# A helical minibinder against an SbsA Ig-like domain

The target, a bacterial SbsA Ig-like domain-containing protein: MPQREVGRAVRASSCAADDPVRVLYLDPMDGATGVFRDALVVASLSHALDAASVTAEAFAVEDEEGTVPGRTVLSPDGRCVVWRAERLLAPGTAHRVTVAGLRDVRGRTVAPHRSRFVPCDLTYRDVFD

The starting binder, 63 residues in three helices: QSRLEKILEEYKAYEELGESFLQILKSQGIDISEEEFWEKYDYLFKNKGLTISQAFNAILKSQ

This is the structural model for those sequences.
Amino acid sequence: MPQREVGRAVRASSCAADDPVRVLYLDPMDGATGVFRDALVVASLSHALDAASVTAEAFAVEDEEGTVPGRTVLSPDGRCVVWRAERLLAPGTAHRVTVAGLRDVRGRTVAPHRSRFVPCDLTYRDVFD
Amino acid sequence: QSRLEKILEEYKAYEELGESFLQILKSQGIDISEEEFWEKYDYLFKNKGLTISQAFNAILKSQ
């Protein structure tokens, strides 16, 4: 860890202030398989989000039965959303992540983003216990 | 080539998200030093080959 003690600068802007507000990275990635049933969904944003816009409607996961109940956490810098299901994800069936209606601190709408994943039968505990 | 570009994008996201994850942990009162977080996160992602979300989830579940 020596390199991390020295010179870890403040996060460099990856986008100019007036660039479109978008999702930079989403995990699980589109088409992912082998996702654990207790997986998190993590999104990186190009700009700091307005916390009030981070709602269940704006960051949703759906399976074949409908919306999976979940909770979101926004990082203090406003650039990372972590979603966690309130139950184990259904294995072997397609899940769809829809990010739509998030807004940055300037009130600009984040470009919509979608991905799909399929959980496997395992939980994190099953693999790392 | 497409695979290489994806790997490089993931490594960039890895660094940026790690900073955000540490902020989340601190905001939730989880007592982990910056040094310990990065040591575990680096190990899980770089050595164990977990995805970014899996690496963070492993740290969360160990707390």

The site lay across the target's strands, where Tyr25, Val42, Ser44, Val73 and Cys80 formed a largely nonpolar surface beside loop residue Leu40. Around it stood the target's acidic Asp27, Asp38 and Asp77 and the aromatic Tyr124. The binder met this surface mainly with helices 1 and 3.

All structures and binding effects described here are model predictions, not experimental findings. Each step started from the working design, the best obtained up to then, and residues belong to the binder unless marked as the target's.

## Helix 1 and its neighbours

Step 1 introduced isoleucine in place of Glu35, glutamine in place of Asp42 and glutamine in place of Leu60, and the result was a steep decline in predicted binding. No reliable pose emerged. In helix 2, Glu35 had sat near the like-charged target Glu5 and Asp42 had lacked a steady partner, while Leu60 in helix 3 had only grazed target Leu40. Such sparse contacts did not explain the loss.

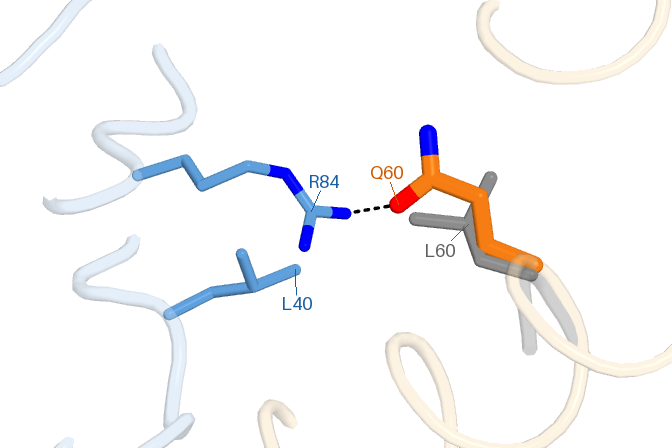
Glutamine in place of Leu60 near target Leu40 and Arg84, with the old side chain gray, the new one orange and target residues blue. Only one of the repeated predictions is pictured each time, with dashes for its possible hydrogen bonds; the text follows the consensus of the predictions, so the two can differ.

Step 2 brought proline in place of Glu15, glutamate in place of Gln23 and serine in place of Gln28. Predicted affinity worsened greatly, and the binder could not be placed with confidence. Glu15 had formed a salt bridge with target Arg8, and Gln23 had hydrogen-bonded to target Asp77. Proline may have disrupted helix 1, and the new glutamate may have repelled that aspartate.

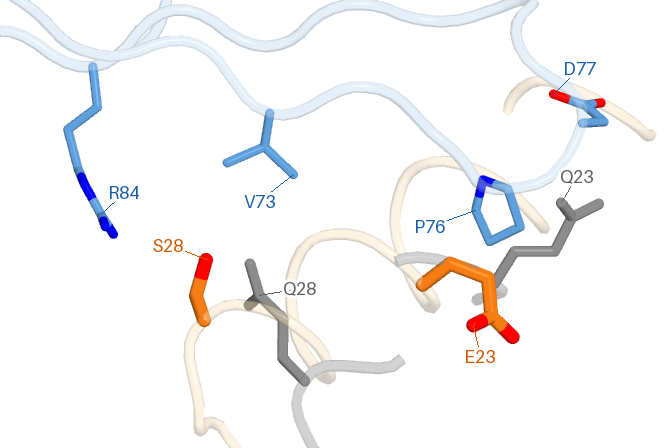
Glutamate in place of Gln23 and serine in place of Gln28, with target Val73, Pro76 and Asp77.

Under step 3, with glutamate in place of Leu17, arginine in place of Glu19 and phenylalanine in place of Gln28, computed affinity fell sharply. Leu17 had nestled among target Tyr25, Val42, Ser44 and Cys80; glutamate reached only the tyrosine, and the binder shifted. Arg19 found no partner, though Phe28 settled against target Ser75, Cys80 and Val82. The cost of putting a charge in a nonpolar patch probably outweighed that new packing.

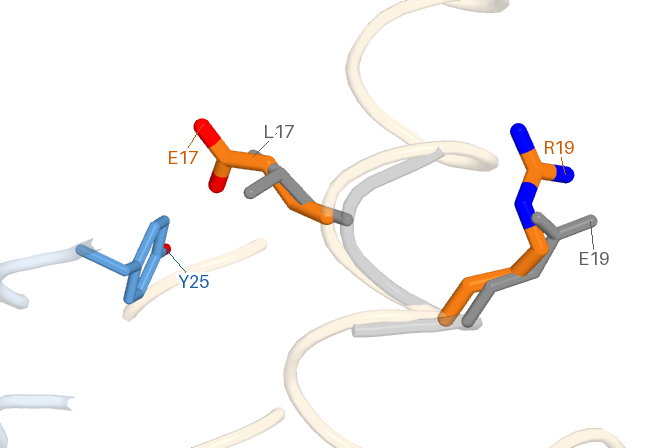
Glutamate in place of Leu17 and arginine in place of Glu19, with target Tyr25 and the old binder laid onto the new pose.

In the presence of lysine in place of Gln23, leucine in place of Ile24 and valine in place of Leu60, modelled binding in step 4 appeared greatly diminished. Leu24 added contact with target Val82, and Val60 stayed peripheral. Lys23 still touched target Pro76 but lost the hydrogen bonds to target Asp77 and formed no salt bridge, suggesting that opposite charge was no substitute for a well-placed amide.

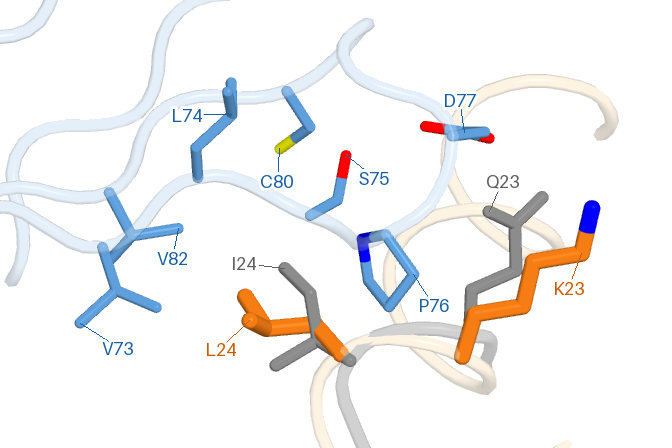
Leucine in place of Ile24 and lysine in place of Gln23, with target Val73, Pro76, Asp77 and Val82.

In step 5, leucine in place of Ser20, glutamate in place of Gln28 and tyrosine in place of Ala58 made the binder far inferior to the working design in expected binding. Its position became uncertain. Ser20 had hydrogen-bonded to target Asp77, and Ala58 had rested on target Tyr124. Leucine could not supply that bond, and either larger side chain may have crowded the interface.

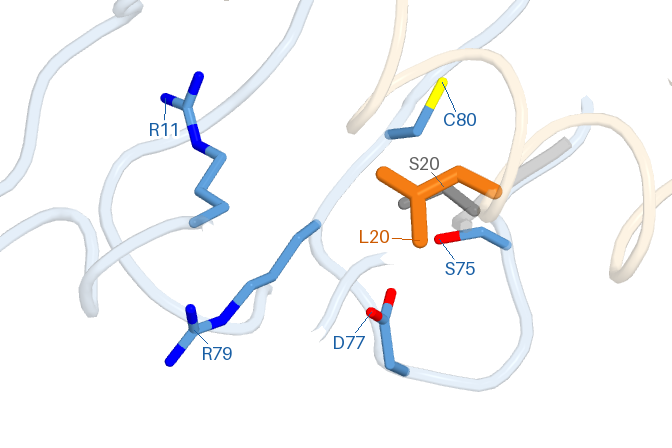
Leucine in place of Ser20, with target Asp77, Arg79 and Cys80.

Step 6 introduced asparagine in place of Glu10, arginine in place of Glu15 and alanine in place of Phe56, and predicted binding declined heavily. Without a dependable pose, only the former contacts offered clues: Glu10 had hydrogen-bonded to target Tyr25, Glu15 had paired with target Arg8, and Phe56 had covered target Leu40. Charge reversal and lost packing were both plausible causes. The starting sequence remained the working design.

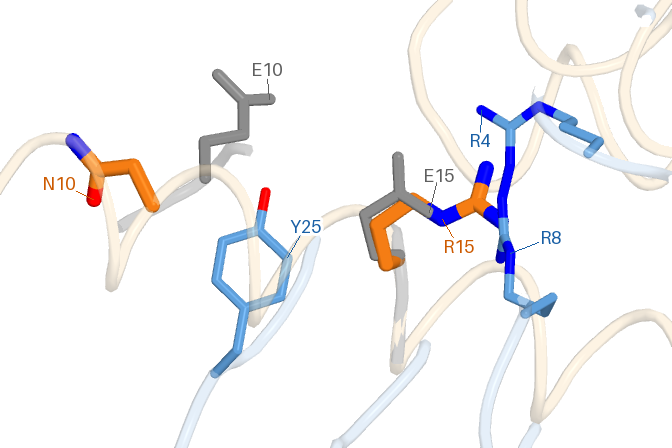
Asparagine in place of Glu10 and arginine in place of Glu15, laid onto the earlier pose, with target Arg4, Arg8 and Tyr25.

## Around target Tyr25 and Asp27

Step 7 brought arginine in place of Lys6, alanine in place of Ser53 and glutamate in place of Gln54. Predicted affinity improved. Arg6 lay against target Met29 as lysine had, and Glu54 merely brushed target Phe36. Ala53, early in helix 3, gave up a side-chain hydrogen bond to target Asp27 but kept the backbone bond and the packing against target Asp27 and Val42. A methyl group may have suited this partly nonpolar spot, although its effect was not isolated. All three mutations were carried forward.

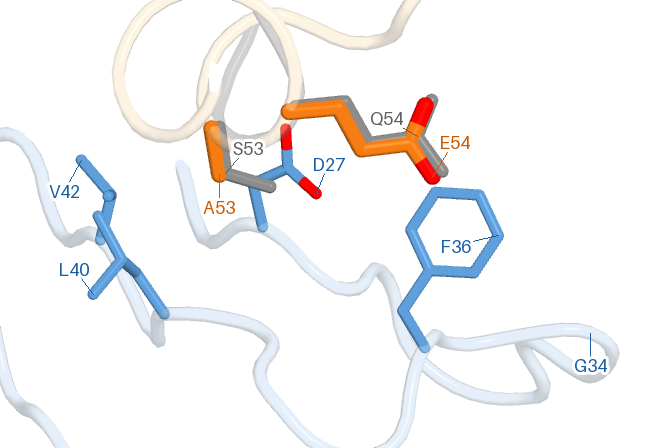
Alanine in place of Ser53 and glutamate in place of Gln54, with target Asp27, Phe36 and Val42.

Under step 8, with valine in place of Ala13, lysine in place of Glu19 and arginine in place of Ile24, computed affinity dropped steeply. No convincing complex formed. Ala13 had touched target Tyr25, and Ile24 had fitted against target Val73 and Ser75. A long, charged arginine at that second contact seemed the likeliest difficulty.

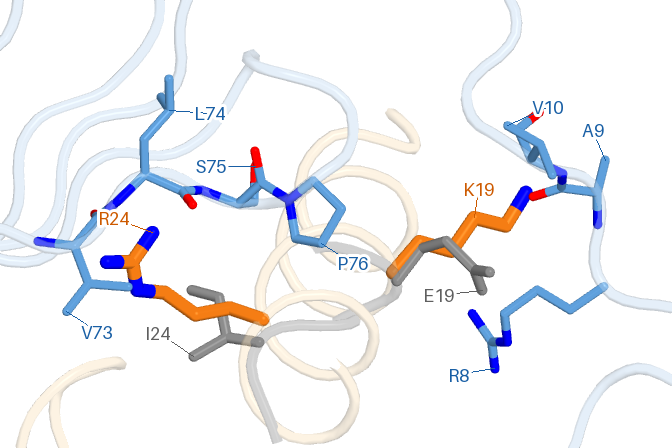
Arginine in place of Ile24 and lysine in place of Glu19, laid onto the earlier pose, with target Arg8, Val73 and Ser75.

With isoleucine in place of Leu17, serine in place of Thr51 and asparagine in place of Lys61, modelled binding in step 9 appeared essentially unaffected. Ile17 held target Tyr25 and Ser44 while releasing target Val42 and Cys80, and the hydroxyl of loop residue Ser51 preserved the hydrogen bond to target Asp27. The salt bridge from Lys61 to target Asp38 vanished, suggesting it was dispensable. The mutations were not kept.

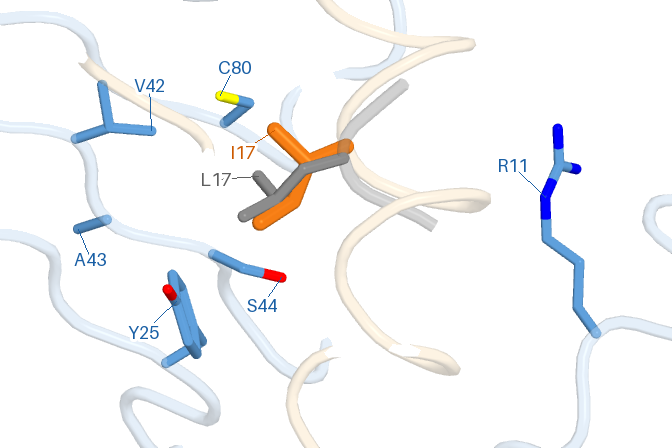
Isoleucine in place of Leu17, with target Tyr25, Val42, Ser44 and Cys80.

In step 10, histidine in place of Leu17, lysine in place of Ala53 and tryptophan in place of Asn57 left the binder far inferior to the working design in expected binding. Its placement was unresolved. Leu17 and Ala53 had both touched target Val42, where polar replacements probably fitted poorly, and Asn57 had hydrogen-bonded to the backbone of target Asp38.

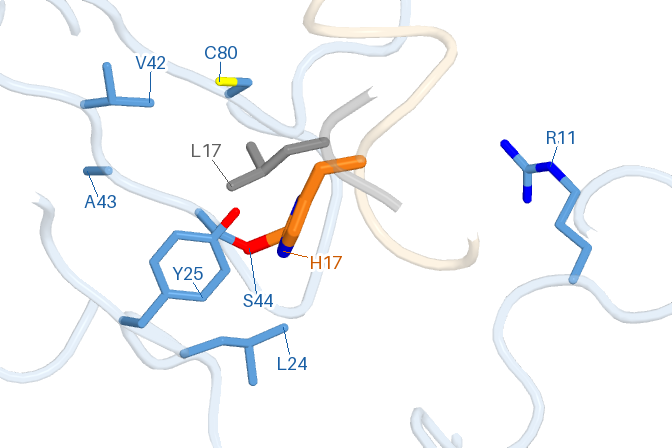
Histidine in place of Leu17, with target Tyr25, Val42, Ser44 and Cys80.

## The nonpolar face and its edges

Step 11 introduced leucine in place of Asp42, glutamine in place of Lys46 and valine in place of Phe56, giving a large decline in predicted binding. The two helix 2 positions had made little direct contact. Val56 scarcely reached target Leu40, which the aromatic ring had covered, and the binder moved. Lost bulk may have mattered, though that same contact had lapsed in step 9 without evident cost.

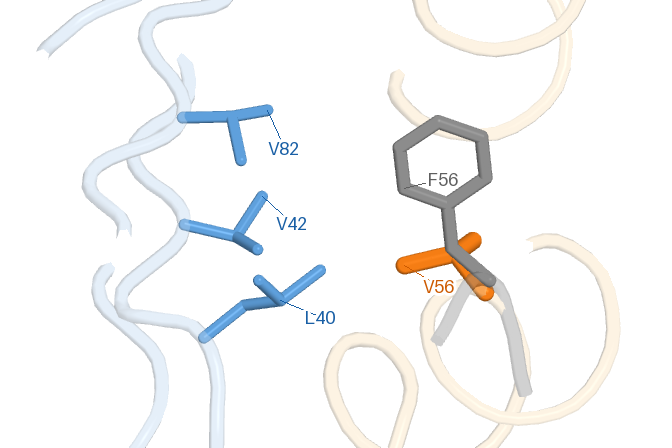
Valine in place of Phe56, with target Leu40, Val42 and Val82.

Step 12 brought isoleucine in place of Ala13, leucine in place of Phe21 and glutamine in place of Ser27. Predicted affinity improved. Along helix 1, Ile13 offered target Tyr25 a larger nonpolar partner, Leu21 kept target Cys80 but left target Val42, and Gln27 packed against target Pro76, which serine had only skimmed.

The binder also settled differently. Arg6 now lay against target Tyr25, hydrogen-bonded to the backbone of target Leu26 and formed a salt bridge with target Asp27. Redistributing bulk along the helix may thus have helped through a residue that was not itself changed. All three mutations joined the working design.

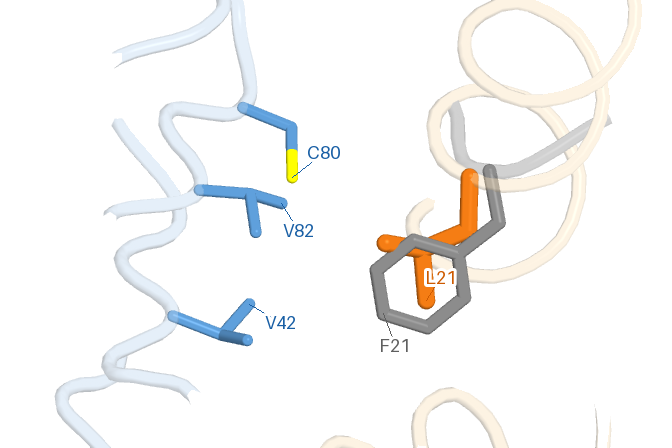
Leucine in place of Phe21, with target Val42, Cys80 and Val82.

Under step 13, with lysine in place of Glu10, histidine in place of Ser20 and glutamine in place of Asn57, computed affinity went far down. His20 and Gln57 preserved the hydrogen bonds to target Asp77 and Asp38, respectively. However, Lys10 left target Tyr25, Gln57 left target Tyr124, and Arg6 lost its newly gained contacts, which perhaps outweighed removing a negative charge near target Asp27.

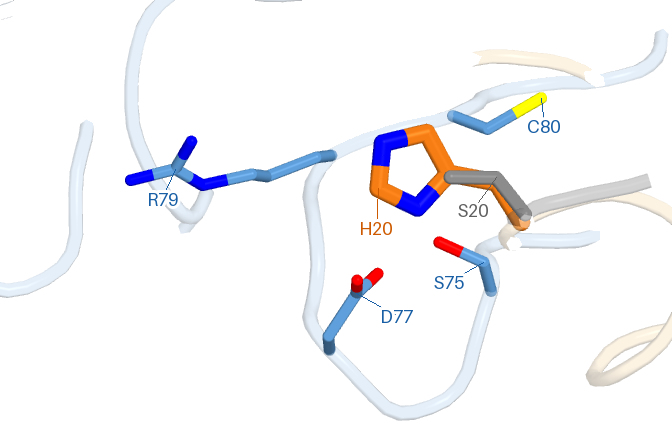
Histidine in place of Ser20, with target Asp77, Arg79 and Cys80.

In the presence of alanine in place of both Glu16 and Glu19 and glutamine in place of Lys61, modelled binding in step 14 appeared little changed. Ala16 lost the hydrogen bonds to target Ser13, Ala19 met target Val10, and Gln61 still engaged target Asp38 and Tyr124. New salt bridges from Glu15 and Asp42 to target Arg8 may have offset the loss. The working design stayed as it was.

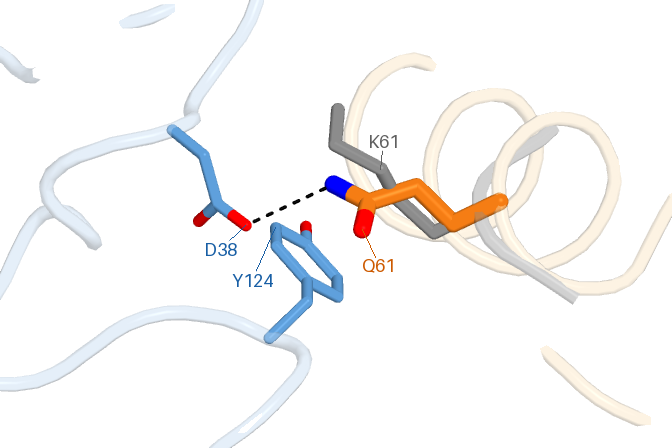
Glutamine in place of Lys61, with target Asp38 and Tyr124.

## The acidic rim and adjoining contacts

In step 15, lysine in place of Arg6, serine in place of Ala53 and glutamate in place of Ser62 made the binder far inferior to the working design in expected binding. Lys6 kept the salt bridge to target Asp27 but lost target Tyr25 and Leu26, suggesting that arginine's flat, hydrogen-bonding head supplied more than charge. Ser53 bonded to target Asp27 but also lost target Tyr25, so either reversion could have contributed. Glu62 made no lasting contact.

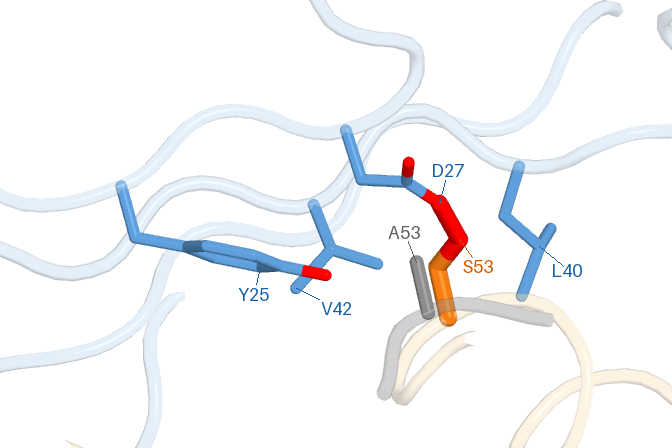
Serine in place of Ala53, with target Tyr25, Asp27 and Val42.

Step 16 introduced glutamate in place of Ser20, tyrosine in place of Glu35 and leucine in place of Asn57, and a severe decline in predicted binding followed. Glu20 bonded to target Ser75 but set a like charge beside target Asp77. Leu57, lacking a side-chain amide, lost the bond to the backbone of target Asp38, and Tyr35 hardly reached the target. The binder shifted and Arg6 again lost its polar contacts, probably compounding these changes.

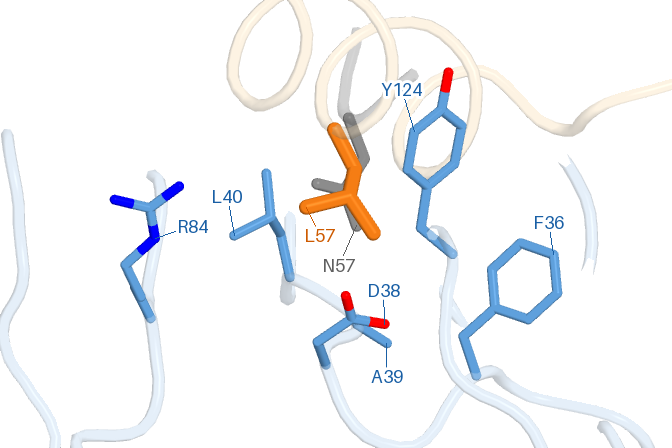
Leucine in place of Asn57, with target Asp38, Leu40 and Tyr124.

Step 17 brought glutamate in place of Arg6, arginine in place of Gln27 and tryptophan in place of Asn57. Predicted affinity worsened greatly. In an altered pose, Arg27 still met target Pro76, while Trp57 hydrogen-bonded to target Asp38 and spread over target Leu40, Arg84 and Tyr124. Glu6 retained only a glancing contact with target Met29, so reversing the charge that had paired with target Asp27 plausibly outweighed tryptophan's added packing.

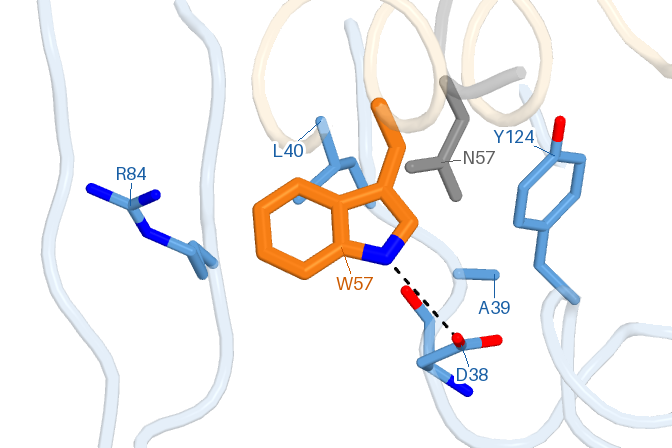
Tryptophan in place of Asn57, with target Asp38, Leu40, Arg84 and Tyr124.

Under step 18, with alanine in place of Ile24, phenylalanine in place of Glu54 and valine in place of Leu60, computed affinity went down. The short Ala24 no longer reached target Val73 and Val82, and Thr51 lost its bond to target Asp27. Phe54 gained aromatic neighbours in target Phe36, Tyr124 and Phe128, and Val60 packed against target Leu40, apparently without making up the difference.

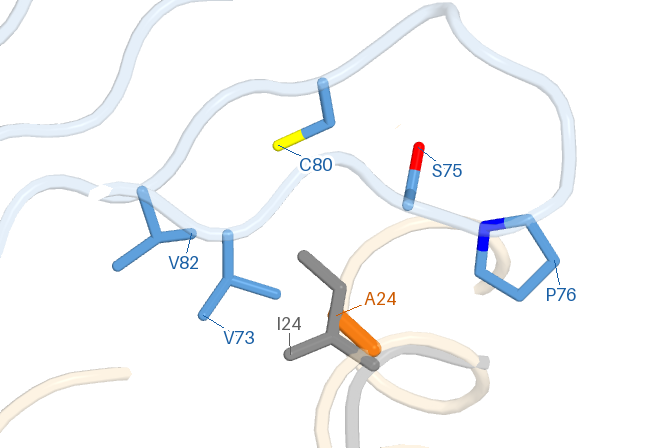
Alanine in place of Ile24, with target Val73, Ser75 and Val82.

With lysine in place of Arg6, arginine in place of Glu10 and glutamine in place of Glu54, modelled binding in step 19 appeared diminished. The glutamates near target Asp27 were gone, and Gln54 made a backbone hydrogen bond to target Tyr124. Yet neither Lys6 nor Arg10 held the target steadily, and losing their predecessors' contacts around target Tyr25 probably cost more than the charge relief returned.

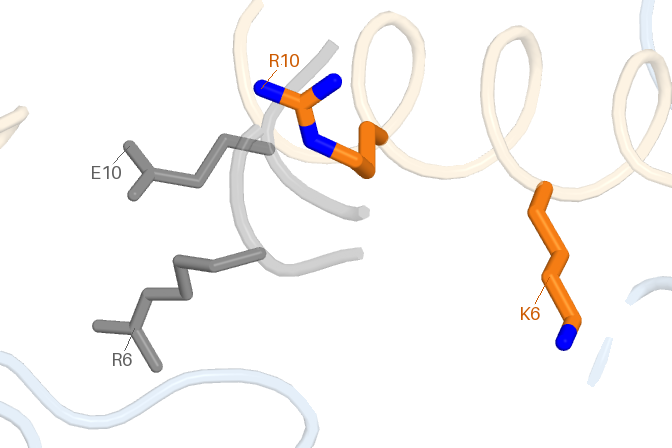
Lysine in place of Arg6 and arginine in place of Glu10, with the old binder laid onto the new pose.

## The interface as a whole

The best design overall came from step 12: QSRLERILEEYKIYEELGESLLQILKQQGIDISEEEFWEKYDYLFKNKGLTIAEAFNAILKSQ

It carried Arg6, Ala53 and Glu54 from step 7, together with Ile13, Leu21 and Gln27. Its interface was modelled with confidence, and it was predicted to bind better than the starting design.

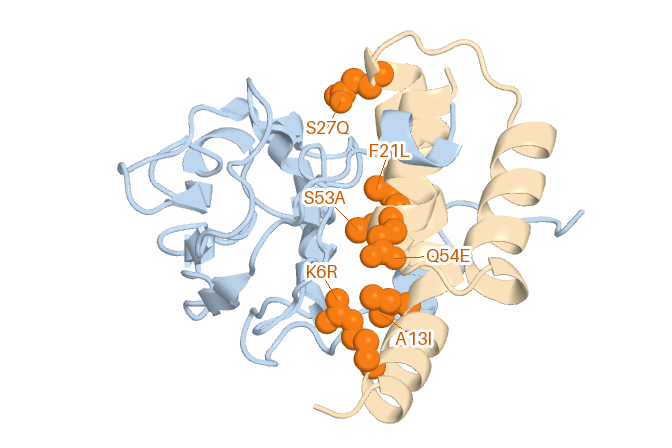
The final complex, with the target pale blue, the binder pale orange and side chains that differ from the start as orange spheres.

Because mutations always came in groups, the preferences of single positions remained inferences. On helix 1, the predictions favored aliphatic side chains at positions 13, 17, 21 and 24, covering target Tyr25, Val73, Cys80 and Val82. On helix 3, they favored a small alanine at 53 and a bulky phenylalanine at 56. At the acidic rim, they favored closely fitted hydrogen-bond donors: Arg6 for target Asp27, Ser20 and Gln23 for target Asp77, and Asn57 for the backbone of target Asp38. Positions 16 and 61 appeared more permissive.

The predictions disfavored designs that put charged or polar groups at 17 or 24, shrank 24 or 56, enlarged Ser20, or replaced Arg6, Glu10, Gln23 or Asn57. Above all, they favored keeping the nonpolar face covered and the rim donors in position over adding contacts elsewhere.